# Antibody Fv variants against a Micromonospora CATRA-associated protein

The target was a CATRA-Associated Small Protein domain-containing protein from Micromonospora, possibly represented by a single domain. Its binding site was a largely helical surface mixing charged, aromatic and aliphatic side chains.

Target sequence: MLMNDFGAPGPTEILQYAIDAVNDVGESTLTPEKWEKFVHYMSLMGAALDRGDLAEIQRCRQVIEALQSLHNKTEELPEVQKTRQSEWIREHSERLTERLEQAKAGKTPPAADPRR

Starting antibody Fv: VH: EVQLVESGGGLVQPGGSLRLSCAASGFTISDAFMNWVRQAPGKGLEWVGEIEPGDDDPTTHYAESVKGRFTISRDDSKNSLYLQMNSLKTEDTAVYYCARITYAARIPDDDDQRKDPWGQGTTVTVSS VL: DIVMTQTPLSLSVTPGQPASISCKSSQSLDSIVGITNLNWVLQKPGQSPQRLIYEVSNRDSGVPDRFSGSGSGTDFTLKISRVEAEDVGVYYCMQRLDGITFGQGTKLEIK

Predicted structure:
Amino acid sequence: MLMNDFGAPGPTEILQYAIDAVNDVGESTLTPEKWEKFVHYMSLMGAALDRGDLAEIQRCRQVIEALQSLHNKTEELPEVQKTRQSEWIREHSERLTERLEQAKAGKTPPAADPRR
Amino acid sequence: EVQLVESGGGLVQPGGSLRLSCAASGFTISDAFMNWVRQAPGKGLEWVGEIEPGDDDPTTHYAESVKGRFTISRDDSKNSLYLQMNSLKTEDTAVYYCARITYAARIPDDDDQRKDPWGQGTTVTVSS
Amino acid sequence: DIVMTQTPLSLSVTPGQPASISCKSSQSLDSIVGITNLNWVLQKPGQSPQRLIYEVSNRDSGVPDRFSGSGSGTDFTLKISRVEAEDVGVYYCMQRLDGITFGQGTKLEIK
């Protein structure tokens, strides 16, 4: 991608990066509190998708990516317990990535009615 | 077994400062979403702010009414949460609770179903 | 900011009769991931708040089955099938999707 010096990523790239992050982090091992953050930020990303807020999607993606960073000091502690994602988390992450794929393909975003 | 105990409330003049403490026992505070919630006399509950679980630079969030004046911090070696309140106003008069407020009660794949304990509260009075 | 609106703000009930509390949010609390972050919190007289119901309809441990929560989207309801004297206090709905916001509270009293 030689476009980095000429501008911010476009909508399709933002959505693809979000899909990749959710899938990559979801397939890793994390501590219980990091799994809670993962779900929290997936939900924020879903809400951002519903209102078309690409900047918030990008912010949520960056937080999700940071959960498995090699710079995470918690991973260096010998007593820290890491687990794979539960089936419950996987089902929820698949709902989000499915909606992100639909949005990337140009389909109408899910109806988001603040009044309902 | 799980307990939160607030302290540090008192009487302070407008424009003053006060620091509240919340000592946690029965769980590791850095593993939890920790919150401050306040209740003005005769009024309902109002969220003040939150510190996220995590390591050496946890994210904090604040209600608009306190942003820039209040700071949440954590001392993991003492298993304690703090609220630094500066530029206090009479409308900051309230009982201040610390609370663990989980985001998703069925995570992780743990049967504990994570509880949301609240402390007993500490009273802050901002008055001339 | 998600605004939470409760009705009624005060409720006086004869023991043994049902009670119902409505909560409306300014935007949907249903997340794409299938979690609806709507909780109910009770503050009994002279006590700290305590969670009763999490994720719309799940009772916390020790909460009697006469309490039930329901709803989706922006409309949520807490019902008490048979009010007892120990149920007095102030009931709050609470969203946790984006920040935390409480409803105004509903004070439940016994007639």

All structures and effects on binding were computed, and confirming them would require experiments. Residues are numbered sequentially along each chain, not by an antibody scheme. Each trial was compared with the baseline, the best design up to that point.

## Heavy-chain Tyr103→Lys and Ala104→Leu

Heavy-chain Tyr103→Lys with Ala104→Leu, both in CDR-H3, was predicted to impair binding and was not kept. The tyrosine had contacted target Glu36, Val39, His40 and Ser43, hydrogen-bonding to Ser43 and, through its backbone, to Glu36. The alanine had only grazed the target. The variant could not be placed reliably, and neither mutation could be blamed alone.

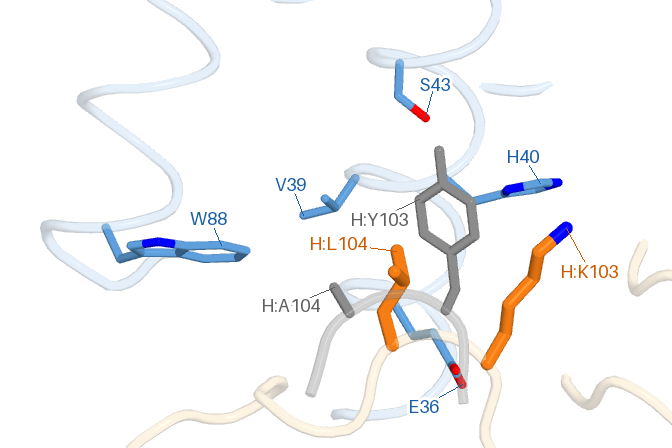
Heavy-chain Tyr103→Lys and Ala104→Leu near target Glu36, Val39 and His40, with old side chains gray, new ones orange and target residues blue. Dashes in these pictures mark polar contacts in a single prediction; only those that persist from model to model count as bonds in the text.

## Heavy-chain Glu52→Val and light-chain Asp98→Trp

Combining heavy-chain Glu52→Val and light-chain Asp98→Trp was computed to be unfavorable, so the baseline stood. The CDR-H2 glutamate had formed a salt bridge with target Lys37 and a hydrogen bond to Tyr41, while the CDR-L3 aspartate lay against target Leu44. Valine's side chain can form neither bond, a plausible cost, although the new binding geometry was uncertain.

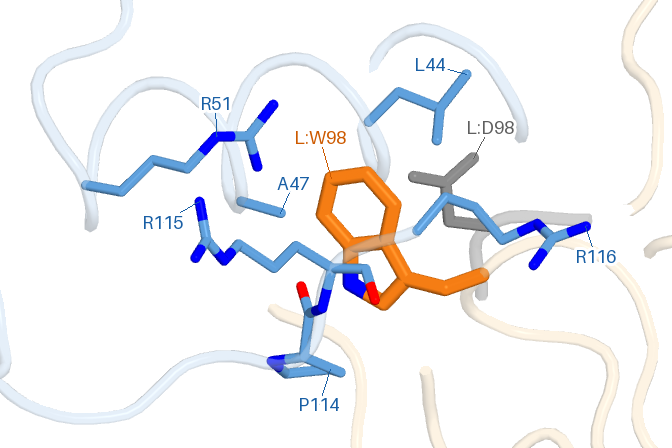
Light-chain Asp98→Trp near target Leu44, Ala47 and Arg51.

## Heavy-chain Asp31→Gly

Heavy-chain Asp31→Gly in CDR-H1 left predicted binding about the same and was not adopted. The aspartate had rested against the like-charged target Glu33, which glycine scarcely reached. Reduced repulsion may have offset the lost contact.

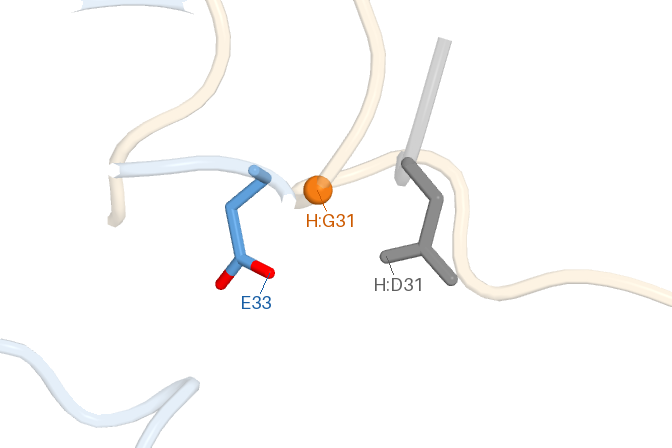
Heavy-chain Asp31→Gly beside target Glu33.

## Heavy-chain Tyr103→Lys and light-chain Leu97→Ile

Heavy-chain Tyr103→Lys with light-chain Leu97→Ile was computed to be strongly unfavorable and was discarded. The CDR-L3 leucine had only brushed target His40, Ser43 and Leu44. A flexible, charged lysine may fit poorly where the tyrosine had met the helix, but no dependable pose emerged to support this.

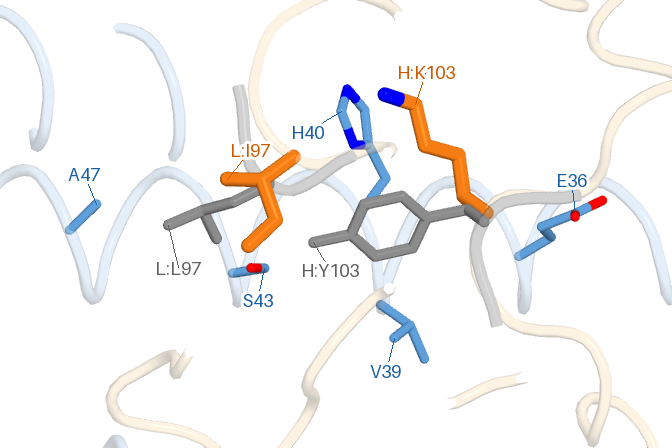
Heavy-chain Tyr103→Lys and light-chain Leu97→Ile near target Glu36, His40 and Ser43.

## Heavy-chain Tyr103→Gly and light-chain Ser28→Asp

Together, heavy-chain Tyr103→Gly and light-chain Ser28→Asp were predicted to impair binding severely and were dropped. The CDR-L1 serine had made no consistent target contact. Glycine removed the entire side chain facing the helix and may have loosened CDR-H3, though the variant's placement was unresolved.

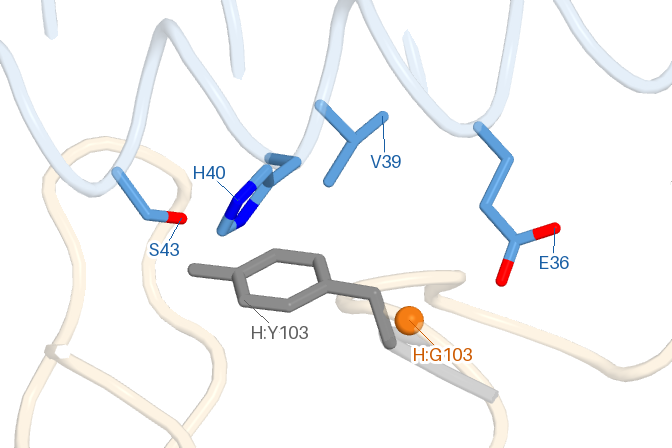
Heavy-chain Tyr103→Gly, overlaid on the earlier pose, near target Glu36, Val39, His40 and Ser43.

## Heavy-chain Asp55→Pro

Heavy-chain Asp55→Pro was computed to be unfavorable and was set aside. The aspartate had only skimmed target Thr74, and the variant had no reliable pose, so contacts did not explain the result. Proline may have distorted CDR-H2.

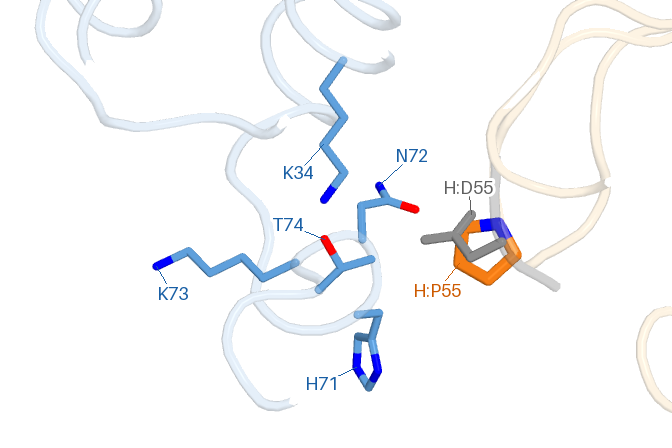
Heavy-chain Asp55→Pro near target Lys34, Lys73 and Thr74.

## Heavy-chain Arg106→Met and light-chain Ile35→Tyr

Pairing heavy-chain Arg106→Met with light-chain Ile35→Tyr was predicted to impair binding greatly, leaving the baseline in place. Both original residues, in CDR-H3 and CDR-L1 respectively, had leaned on target Trp88. The bulkier tyrosine might have crowded this spot, but the modelled complex was too uncertain to tell.

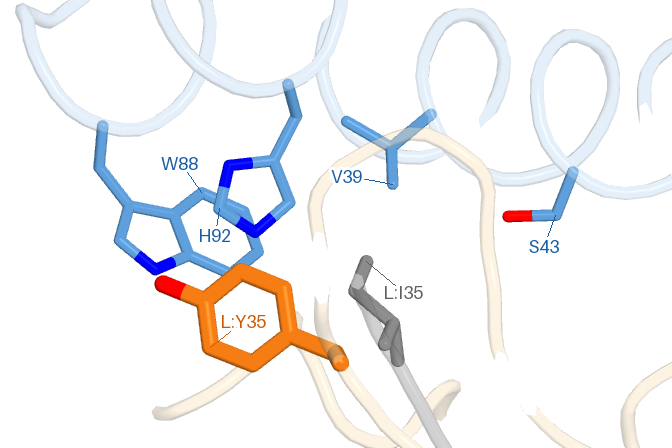
Light-chain Ile35→Tyr, overlaid on the earlier pose, near target Trp88 and His92.

## Light-chain Ile35→Leu

Light-chain Ile35→Leu was computed to be roughly neutral and was not retained. Leucine preserved the contact with target Trp88, which heavy-chain Ala104 now also met. The two similarly sized hydrophobic residues appeared interchangeable here.

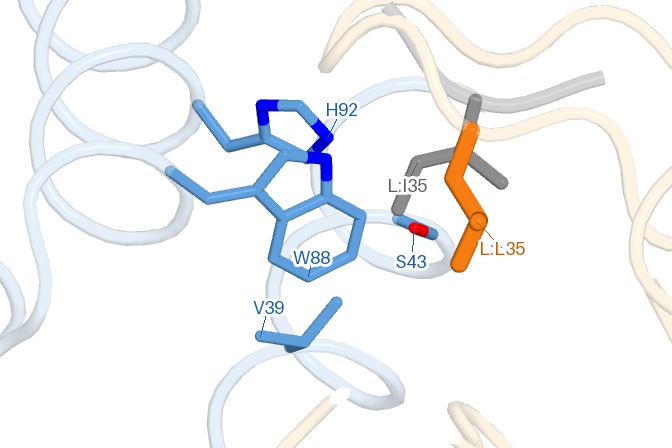
Light-chain Ile35→Leu near target Trp88 and His92.

## Heavy-chain Pro108→Tyr

Heavy-chain Pro108→Tyr in CDR-H3 was predicted to improve binding greatly and entered the baseline. Proline had made no steady contact, whereas tyrosine packed against target Pro32 and Glu36 and hydrogen-bonded to Glu36. A ring to cover surface and a hydroxyl to meet the carboxylate probably suited this patch. The gain came although heavy-chain Arg114 lost its salt bridge to target Glu36 and heavy-chain Tyr103 its packing against target Ser43.

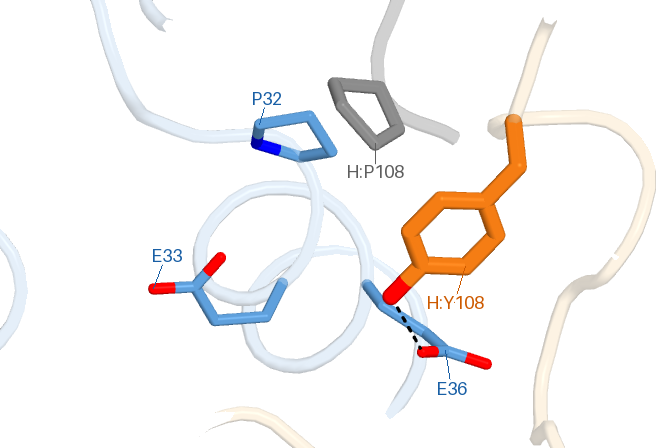
Heavy-chain Pro108→Tyr near target Pro32, Glu33 and Glu36, with the old binder overlaid on the new pose.

## Heavy-chain Glu52→Gly and light-chain Ile35→Val

Heavy-chain Glu52→Gly with light-chain Ile35→Val was computed to be unfavorable and was not kept. Valine still reached target Trp88, but glycine gave up the bonds to target Lys37 and Tyr41, the likelier cost. Elsewhere, light-chain Ile32 left target Leu96, and heavy-chain Gln113 gained a hydrogen bond to target Glu33.

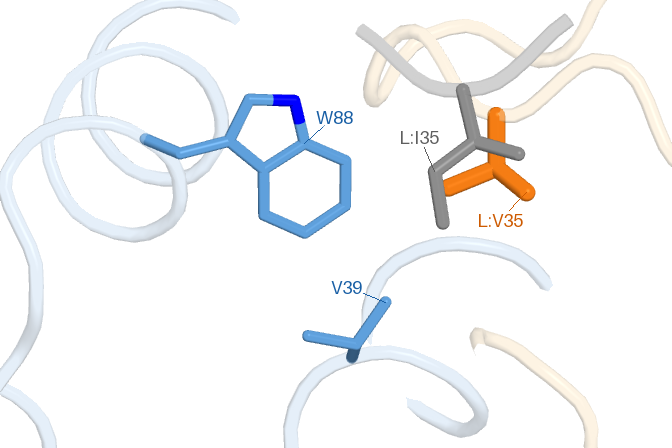
Light-chain Ile35→Val near target Val39 and Trp88.

## Heavy-chain Ile107→Leu and light-chain Val33→Pro

With heavy-chain Ile107→Leu and light-chain Val33→Pro, predicted binding hardly changed, and the baseline stayed. In CDR-H3, leucine retained target Trp35 and Glu36 while exchanging Val39 for Trp88 and Ile89. In CDR-L1, proline kept the backbone hydrogen bond to target His92 but lost packing against Val39, Met42 and Ser43. Gains and losses may have cancelled.

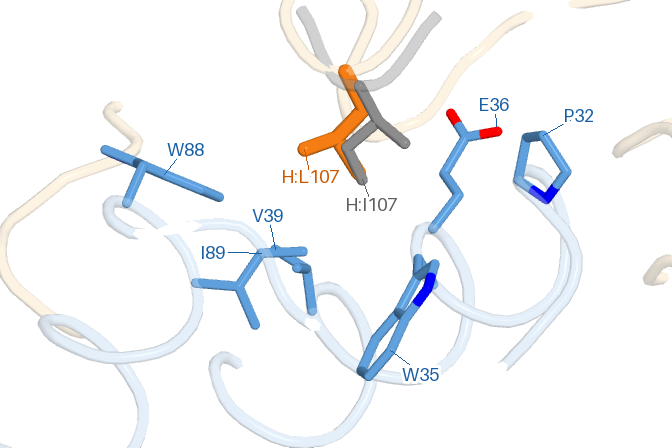
Heavy-chain Ile107→Leu among target Trp35, Glu36, Trp88 and Ile89.

## Heavy-chain Ile107→Phe

Heavy-chain Ile107→Phe was predicted to impair binding and was dropped. The ring kept target Val39 and reached Trp88 and Ile89, but left Trp35 and Glu36. Heavy-chain Phe33 also lost contact with target His40, and heavy-chain Tyr103 its hydrogen bond to target Ser43, suggesting that the added bulk disturbed the surrounding fit.

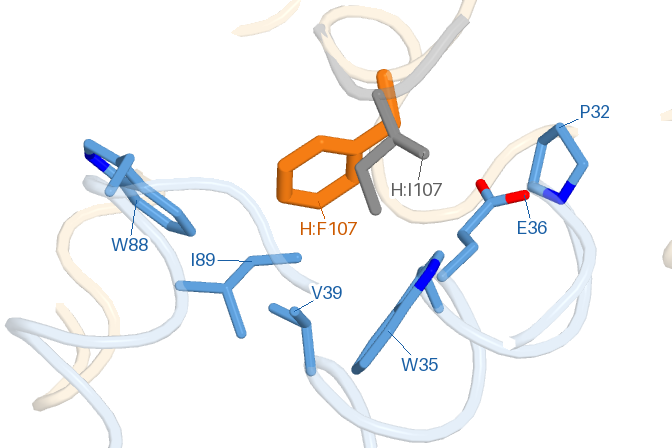
Heavy-chain Ile107→Phe among target Trp35, Val39, Trp88 and Ile89.

## Light-chain Val33→Pro and Ile35→Asn

Light-chain Val33→Pro and Ile35→Asn were computed to be favorable together, and both were carried forward. Proline traded valine's contacts for packing and a backbone hydrogen bond with target Arg95. Asparagine kept target Trp88, added His92 and hydrogen-bonded to Ser43. Nearby, light-chain Ser31 gained packing against target Ser43, while light-chain Ile32 lost target Arg95 and Arg99. The polar asparagine may have helped, but its effect was not isolated.

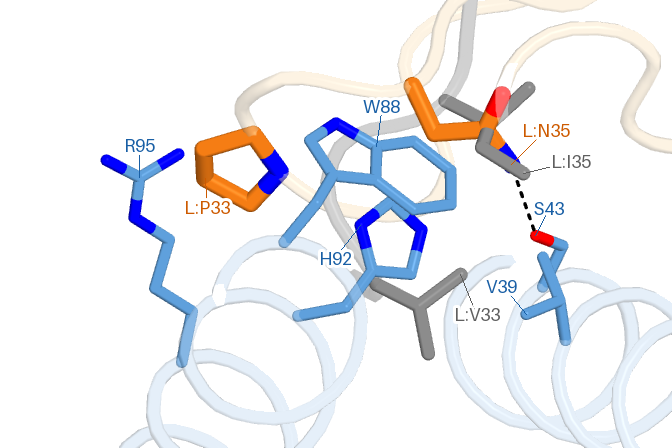
Light-chain Val33→Pro and Ile35→Asn near target Ser43, Trp88, His92 and Arg95, with the old binder overlaid on the new pose.

## Heavy-chain Arg106→Ser and Tyr108→Arg

Heavy-chain Arg106→Ser plus Tyr108→Arg was predicted to impair binding and was not adopted. Serine largely lost the contact with target Trp88. The new arginine still met target Pro32 but replaced tyrosine's packing and hydrogen bond at Glu36 with a salt bridge. Charge pairing apparently did not compensate for the combined losses.

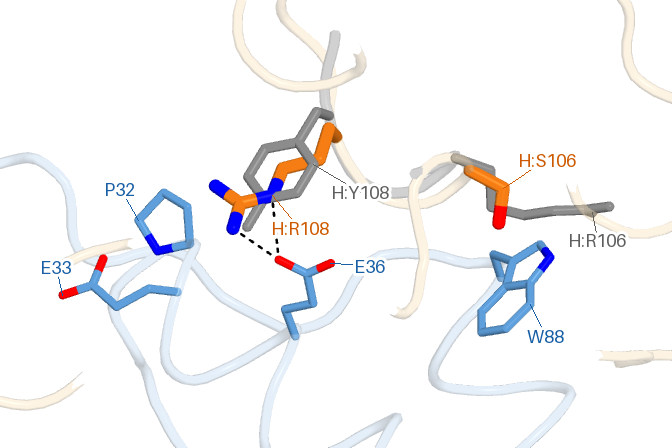
Heavy-chain Arg106→Ser and Tyr108→Arg near target Pro32, Glu36 and Trp88.

## Light-chain Ser31→Pro and Pro33→Ile

Light-chain Ser31→Pro with Pro33→Ile was computed to make little difference, so the baseline held. Position 31 lost most of its contact with target Ser43, Ala47 and Arg99. Isoleucine added packing against target Met42, Ser43 and Leu96, and its backbone hydrogen bond moved from Arg95 to Ser43. The pose shifted and heavy-chain Glu52 lost its salt bridge to target Lys37, possibly offsetting the new packing.

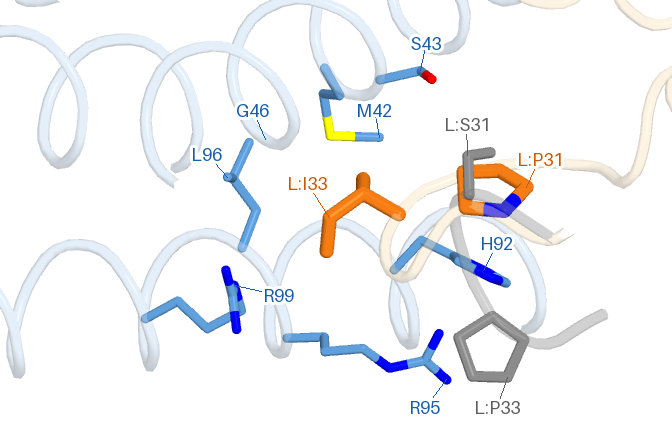
Light-chain Ser31→Pro and Pro33→Ile near target Met42, Ser43 and Arg95, with the old binder overlaid on the new pose.

## Heavy-chain Phe33→Glu

Heavy-chain Phe33→Glu in CDR-H1 was computed to be strongly unfavorable and was discarded. The ring had covered target Glu36, Lys37 and His40, whereas glutamate found no stable contact. Lost packing, perhaps with repulsion from target Glu36, probably outweighed new contacts between light-chain Leu97 and target His40 and Leu44.

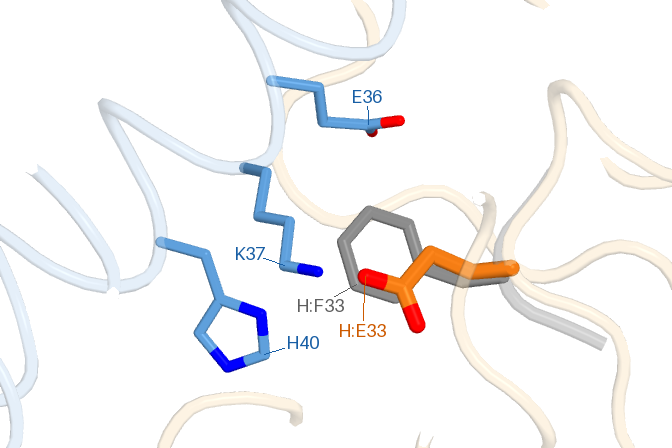
Heavy-chain Phe33→Glu near target Glu36, Lys37 and His40.

## Heavy-chain Tyr103→Ala and light-chain Asn35→Asp

Heavy-chain Tyr103→Ala with light-chain Asn35→Asp was predicted to improve binding, and both mutations were kept. Alanine preserved the backbone hydrogen bond to target Glu36 and packing against Glu36 and His40, but gave up Val39 and Ser43. Aspartate retained the hydrogen bond to target Ser43 and contact with Trp88, losing His92. These contacts did not explain the gain. Alanine may have fitted the helix without lysine's charge or glycine's flexibility.

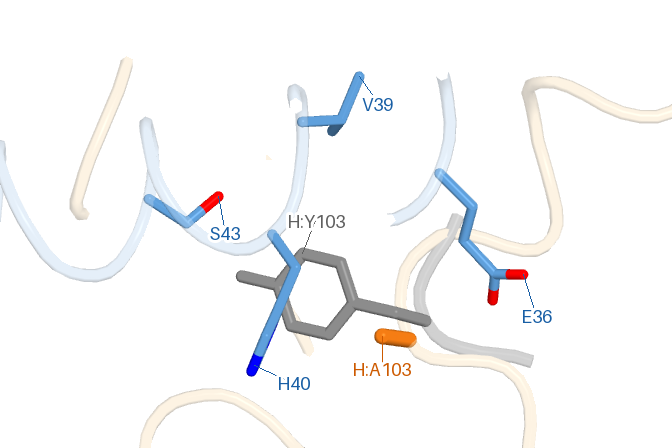
Heavy-chain Tyr103→Ala near target Glu36, Val39, His40 and Ser43.

## The resulting design and the target's preferences

The best design carried heavy-chain Tyr103→Ala and Pro108→Tyr with light-chain Val33→Pro and Ile35→Asp. It was predicted to bind far better than the start, through a confidently modelled interface.

Final sequences: VH: EVQLVESGGGLVQPGGSLRLSCAASGFTISDAFMNWVRQAPGKGLEWVGEIEPGDDDPTTHYAESVKGRFTISRDDSKNSLYLQMNSLKTEDTAVYYCARITAAARIYDDDDQRKDPWGQGTTVTVSS VL: DIVMTQTPLSLSVTPGQPASISCKSSQSLDSIPGDTNLNWVLQKPGQSPQRLIYEVSNRDSGVPDRFSGSGSGTDFTLKISRVEAEDVGVYYCMQRLDGITFGQGTKLEIK

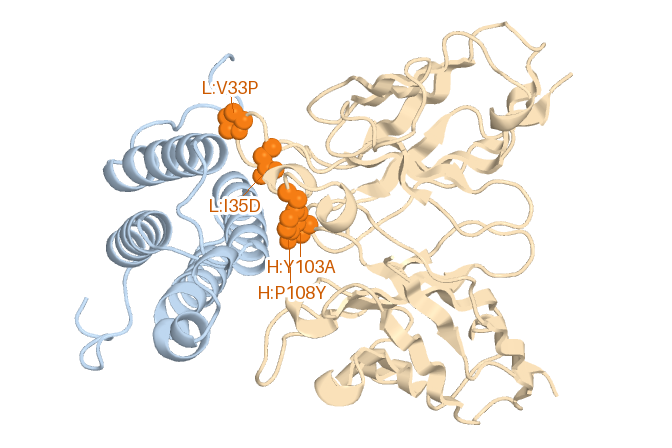
The final complex, with the target pale blue, the binder pale orange and side chains differing from the start as orange spheres.

The predictions most clearly favored aromatic residues at heavy-chain positions 33 and 108, covering the target between Pro32 and His40. Paired mutations gave weaker support for heavy-chain Glu52 facing target Lys37 and Tyr41, heavy-chain Arg106 against target Trp88, and a compact heavy-chain Ala103 bonded through its backbone to target Glu36. Alongside light-chain Pro33, they favored a small polar residue at light-chain position 35, reaching both target Ser43 and Trp88.

Heavy-chain position 107 appeared better suited to a branched aliphatic residue than to phenylalanine. The predictions also argued against heavy-chain Glu33 and Pro55 and, less directly, against lysine or glycine at heavy-chain position 103 and tyrosine at light-chain position 35.